Substitutions in a minibinder against a phage tail collar protein

The target is a phage tail collar domain-containing protein from Bacteroidota, and the sequence shown may be one domain of it. The site consists mostly of strands and loops.

Target sequence: MSFSGNAQDAMIGEVKLFAGNFAPRGWALCEGQLLSISSNSALFSILGTTYGGDGRTTFALPDLRGRTPIAPGTGPGLPTSRLGDRRGNTSVSKGDDAKTLPTLSLNYIIALQGIYPSRS

Starting binder, 72 residues: DPIRRVERRVRLDDGKERTIRIRYNRETHEAEIKVFDEEGRRILPKIQDNNAADMSEDELIEFVIEVLRRRQ

Every structure and effect described here comes from computational prediction, not measurement. All substitutions are in the binder, and each variant is built on and compared with the reference, the best design so far.

What does Q48Y+E66R do? Binder Q48, in strand 4, hydrogen-bonds to target Q33, lies against Q33 and L35, and pairs with the L34 backbone, while binder E66, in helix 1, grazes target T57. The variant ranks far lower. Y48 keeps these contacts except the Q33 hydrogen bond, and R66 has no lasting contact. The lost bond may matter, but the two substitutions cannot be separated here.

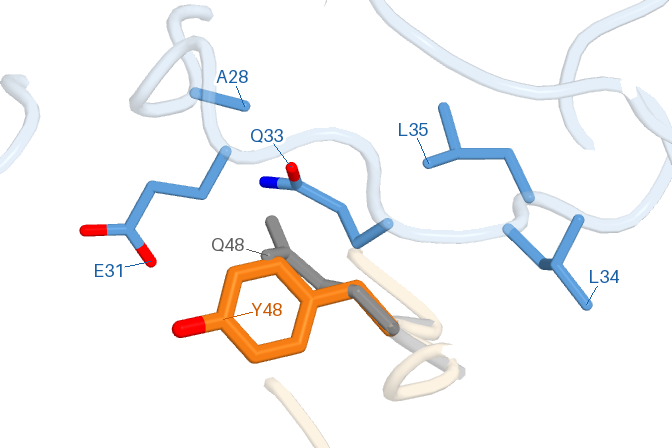
Q48Y is shown near target Q33, L34 and L35, with the old side chain gray, the new one orange and target residues blue. Only one of the repeated predictions is pictured each time, with dashes for its possible hydrogen bonds; the text follows the consensus of the predictions, so the two can differ.

How does R70Y fare? In helix 1, R70 hydrogen-bonds to target T57 and rests against target R56, bringing two positive charges together. The ranking is about the same. Y70 contacts target D54 and R56 and hydrogen-bonds to the latter, while target T57 gains packing from binder E66 and loses it from binder F63. These gains and losses may cancel.

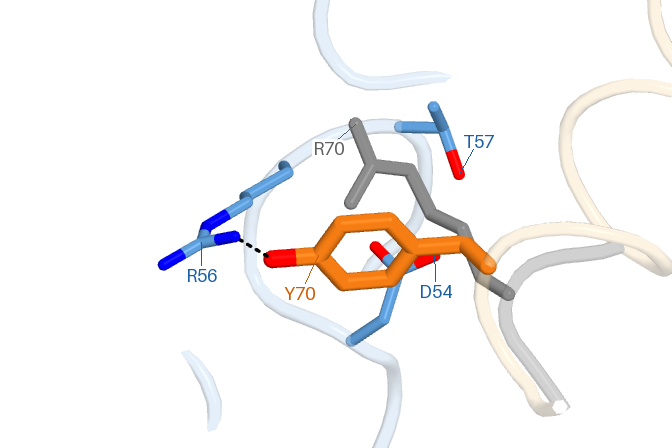
R70Y is shown with target D54, R56 and T57.

What follows from F63K, which replaces a helix 1 ring lying against target S36, T57 and T58? The modelled interface deteriorates sharply, and the binder can no longer be placed with confidence. A flexible, charged lysine is probably a poor substitute for a broad nonpolar face covering these small side chains.

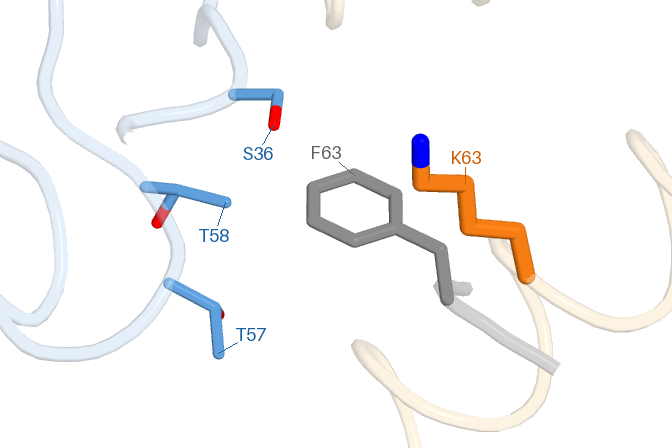
F63K is shown with target S36, T57 and T58.

What is the effect of K46I? Binder loop residue K46 forms a salt bridge with target E31, leans on target Q33 and shares a backbone hydrogen bond with target L34. The variant underperforms in silico. I46 retains only the backbone bond, so the lost side-chain contacts may contribute in this design, as may the shape of isoleucine.

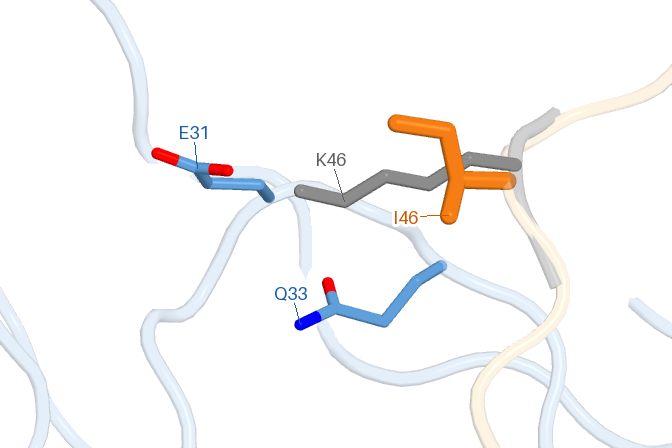
K46I is shown with target E31 and Q33.

How does R70V compare, replacing the arginine that sits by target R56 and bonds to target T57? It is predicted to bind more tightly and becomes the reference. V70 nestles against target D54 and R56, although binder Q48 loses contact with target L35, and binder F63 with target T57. Relief of charge repulsion probably helps, but tyrosine also removes the charge without a gain, suggesting that valine's compactness matters too.

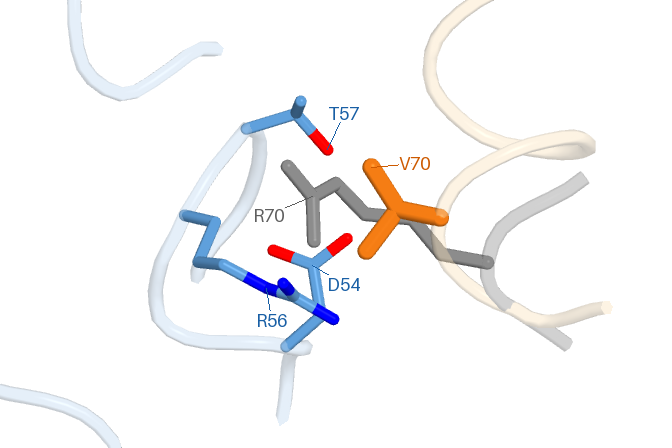
R70V is shown with target D54, R56 and T57.

What happens with E30V, at a strand 3 position without stable target contact? The modelled interface improves, and V30 joins V70 in the reference. Valine makes no stable contact either, so contacts do not explain the gain. Its general preference for strands might support the binder's fold.

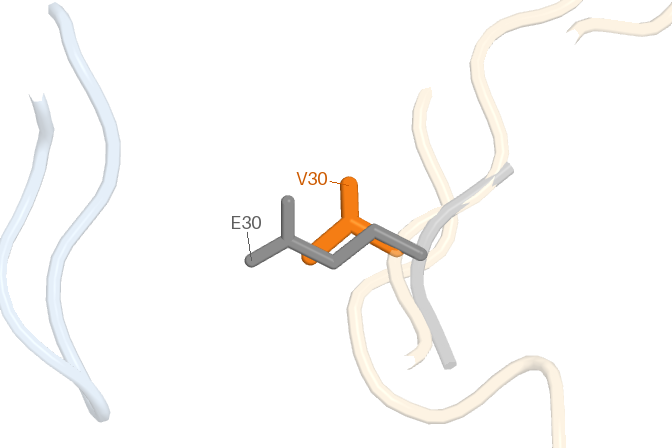
E30V is shown, with no target residue close enough to draw.

Does D1S change anything, at the binder's N-terminus, where aspartate does not engage the target? The variant ranks level with the reference and is not kept. Serine also stays out of the interface, which probably accounts for the result.

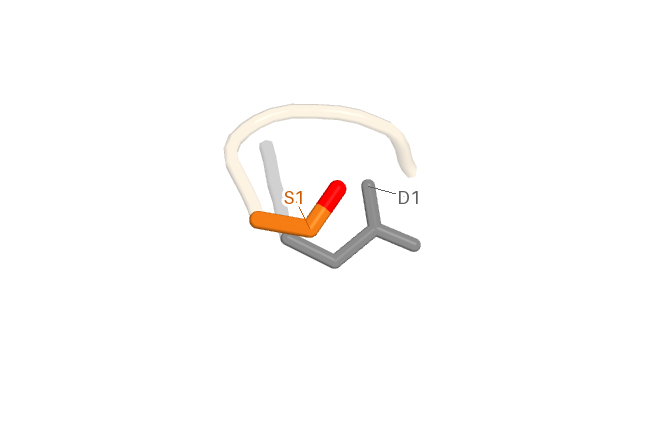
D1S is shown, with no target residue nearby.

How does K46V fare, replacing the lysine that reaches target E31 and Q33? Predicted binding is essentially unchanged, and K46 stays. Like isoleucine, valine keeps only the backbone bond to target L34, so the salt bridge appears dispensable in this reference. Contacts do not explain why the two differ, and the binder has also acquired R70V and E30V in between.

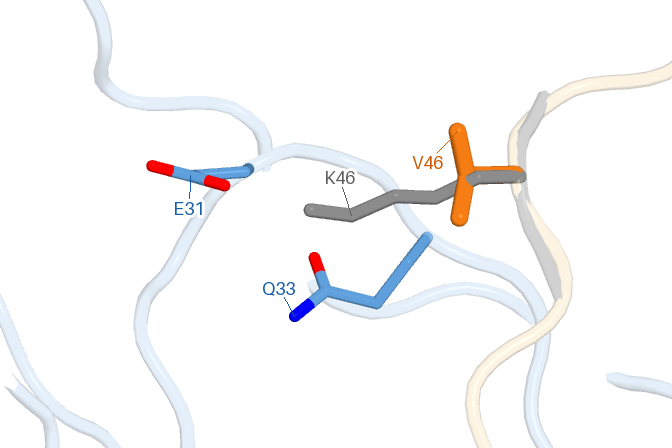
K46V is shown with target E31 and Q33.

What comes of E27R, a charge reversal at a loop position with no lasting target contact? The variant performs about as well in silico and is set aside. Arginine finds no steady partner on the target, suggesting that charge here matters little.

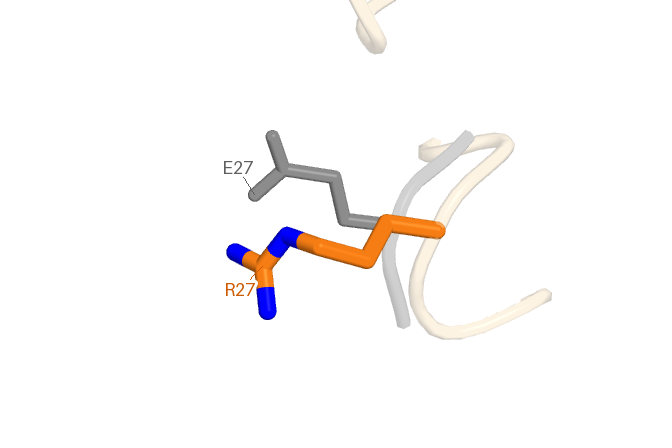
E27R is shown, with no target residue in drawing range.

What does K46N+Q48Y do, replacing the binder's salt bridge partner for target E31 and its hydrogen bond partner for target Q33? The variant is predicted to bind far more weakly. Both interactions disappear, as does the contact of binder N50 with target L112, though the backbone bonds to target L34 persist. Y48 adds contact with target L35 and a backbone bond to target S36, and binder D49 and N50 gain hydrogen bonds to target S39 and N40, respectively. These additions apparently fail to compensate. Y48 is suspect in both of its pairings, but neither isolates it.

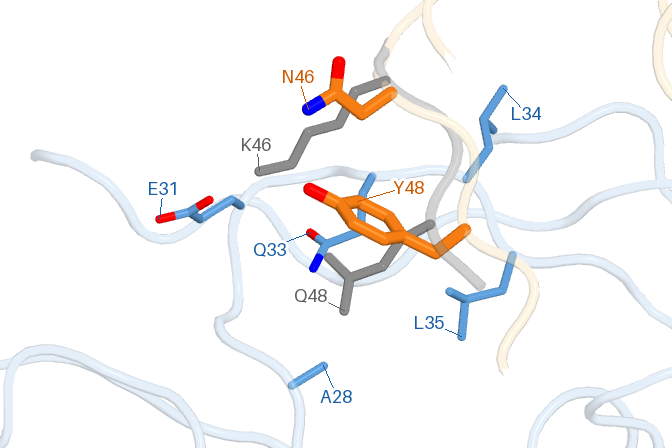
K46N+Q48Y is shown with target E31, Q33, L34 and L35.

How does R23K compare, at a strand 2 position that has no consistent target contact? The ranking holds steady, and the reference is retained. Lysine keeps the positive charge and likewise makes no consistent contact, so the target probably meets much the same surface.

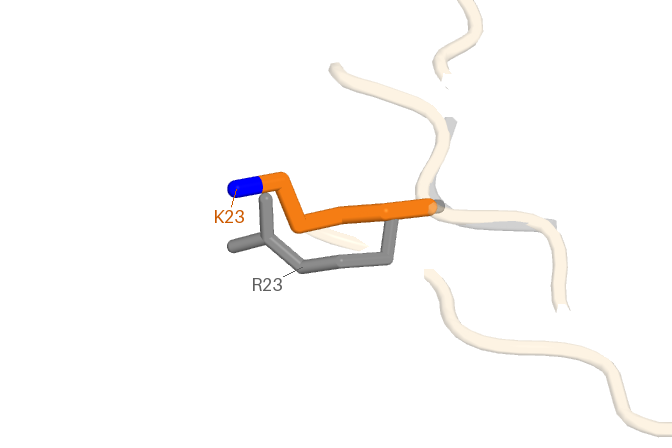
R23K is shown, with no target residue near enough to include.

What about R23K+K46V, which changes both the noncontacting arginine and the lysine beside target E31 and Q33? The pair ranks alongside the reference and is not adopted. K23 remains outside the interface, and V46 holds only the backbone bond to target L34. This again suggests that the reference can do without the salt bridge.

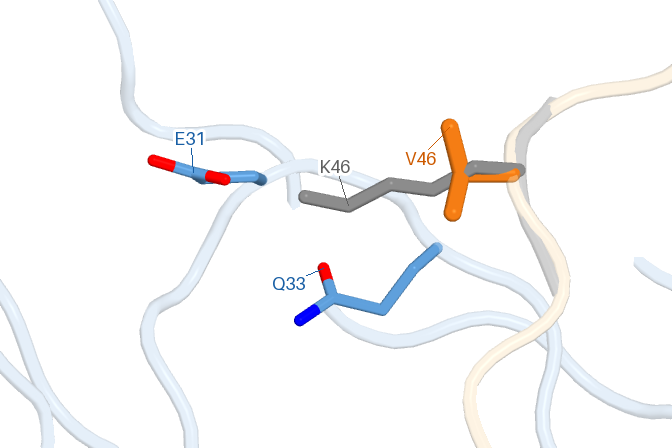
K46V is shown beside target E31 and Q33.

What results from F36Y+M55K, where neither F36 in strand 3 nor M55 in a loop steadily touches the target? The variant outperforms the reference in silico, and both substitutions are carried forward. Y36 makes no steady contact, K55 just brushes target S39, and binder F63 regains target T57. That restored packing or a more polar surface might help, but neither substitution can be credited alone.

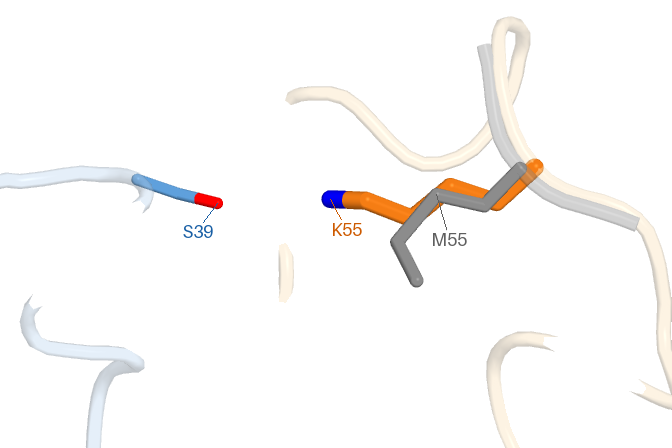
M55K is shown with target S39.

How does N50F fare, at a loop position resting on target L112? The modelled interface is about as good as before, so N50 stays. The ring reaches target A28 and L35 as well as L112, and binder L44 gains contact with target L34. The wider nonpolar contact brings no clear benefit, for reasons the contacts do not reveal.

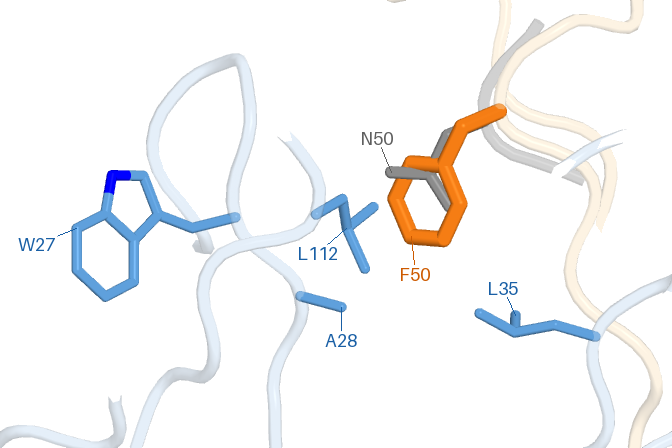
N50F is shown with target W27, A28, L35 and L112.

What is the effect of P45Y, where a loop proline sits against target L34? The variant ranks far lower, and no reliable binding arrangement emerges. Proline may shape the loop so that binder residues 46 and 48 can pair with the target backbone, and tyrosine may also be too bulky for this spot.

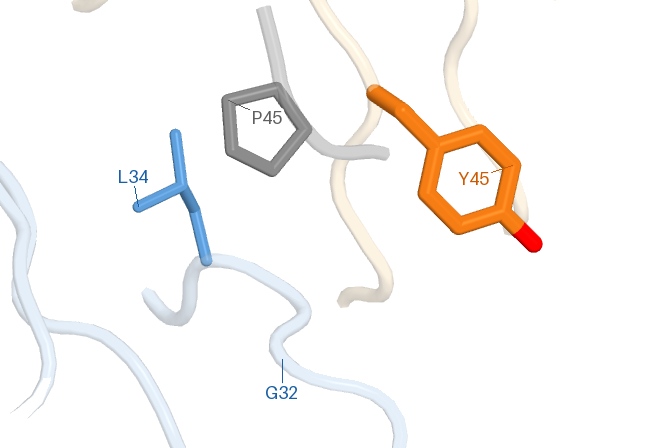
P45Y is shown near target G32 and L34, with the variant laid onto the reference's pose.

What does Q48I do, replacing the glutamine that touches and hydrogen-bonds to target Q33? The variant is predicted to bind more weakly. I48 contacts target Q33 and L35 and keeps the backbone bond to target L34, but its side chain cannot hydrogen-bond. Binder L44 gains contact with target L34, while binder K46 loses target Q33. Every variant replacing Q48 loses the Q33 hydrogen bond and ranks lower, suggesting that nonpolar packing does not make up for it.

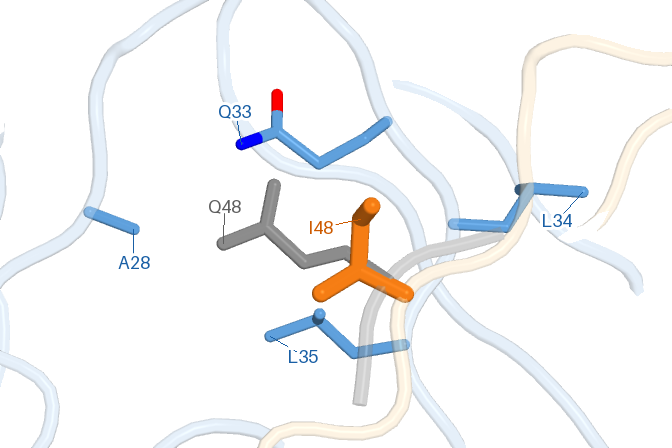
Q48I is shown with target A28, Q33, L34 and L35.

The best design overall carries E30V+F36Y+M55K+R70V. It ranks far higher than the start, and its interface is predicted with confidence.

Final sequence: DPIRRVERRVRLDDGKERTIRIRYNRETHVAEIKVYDEEGRRILPKIQDNNAADKSEDELIEFVIEVLRVRQ

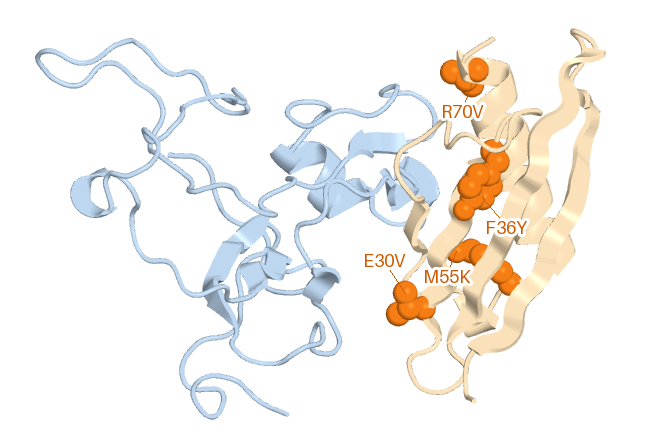
The final complex is shown with the target pale blue, the binder pale orange and the side chains from E30V+F36Y+M55K+R70V as orange spheres.

The predictions favor a binder that holds this target in two places. In one, binder residues 45 to 48 run along target L34, with P45 and I47 lying against it and residues 46 and 48 bonding to its backbone. Proline is favored at 45, and glutamine at 48 for its hydrogen bond to target Q33. Position 46 accepts lysine, which pairs with target E31, or valine. Position 50, by target L112, accepts asparagine or phenylalanine.

In the other, binder helix 1 sets aromatic F63 against target S36, T57 and T58, supported by binder E66 and V67, and places a small, uncharged valine at 70 beside target D54 and R56. Outside the main contacts, the predictions favor binder V30 and the Y36 and K55 pair. They disfavor lysine at 63, tyrosine at 45, isoleucine at 46 in the one setting tried, and replacements at 48 that give up the hydrogen bond to target Q33.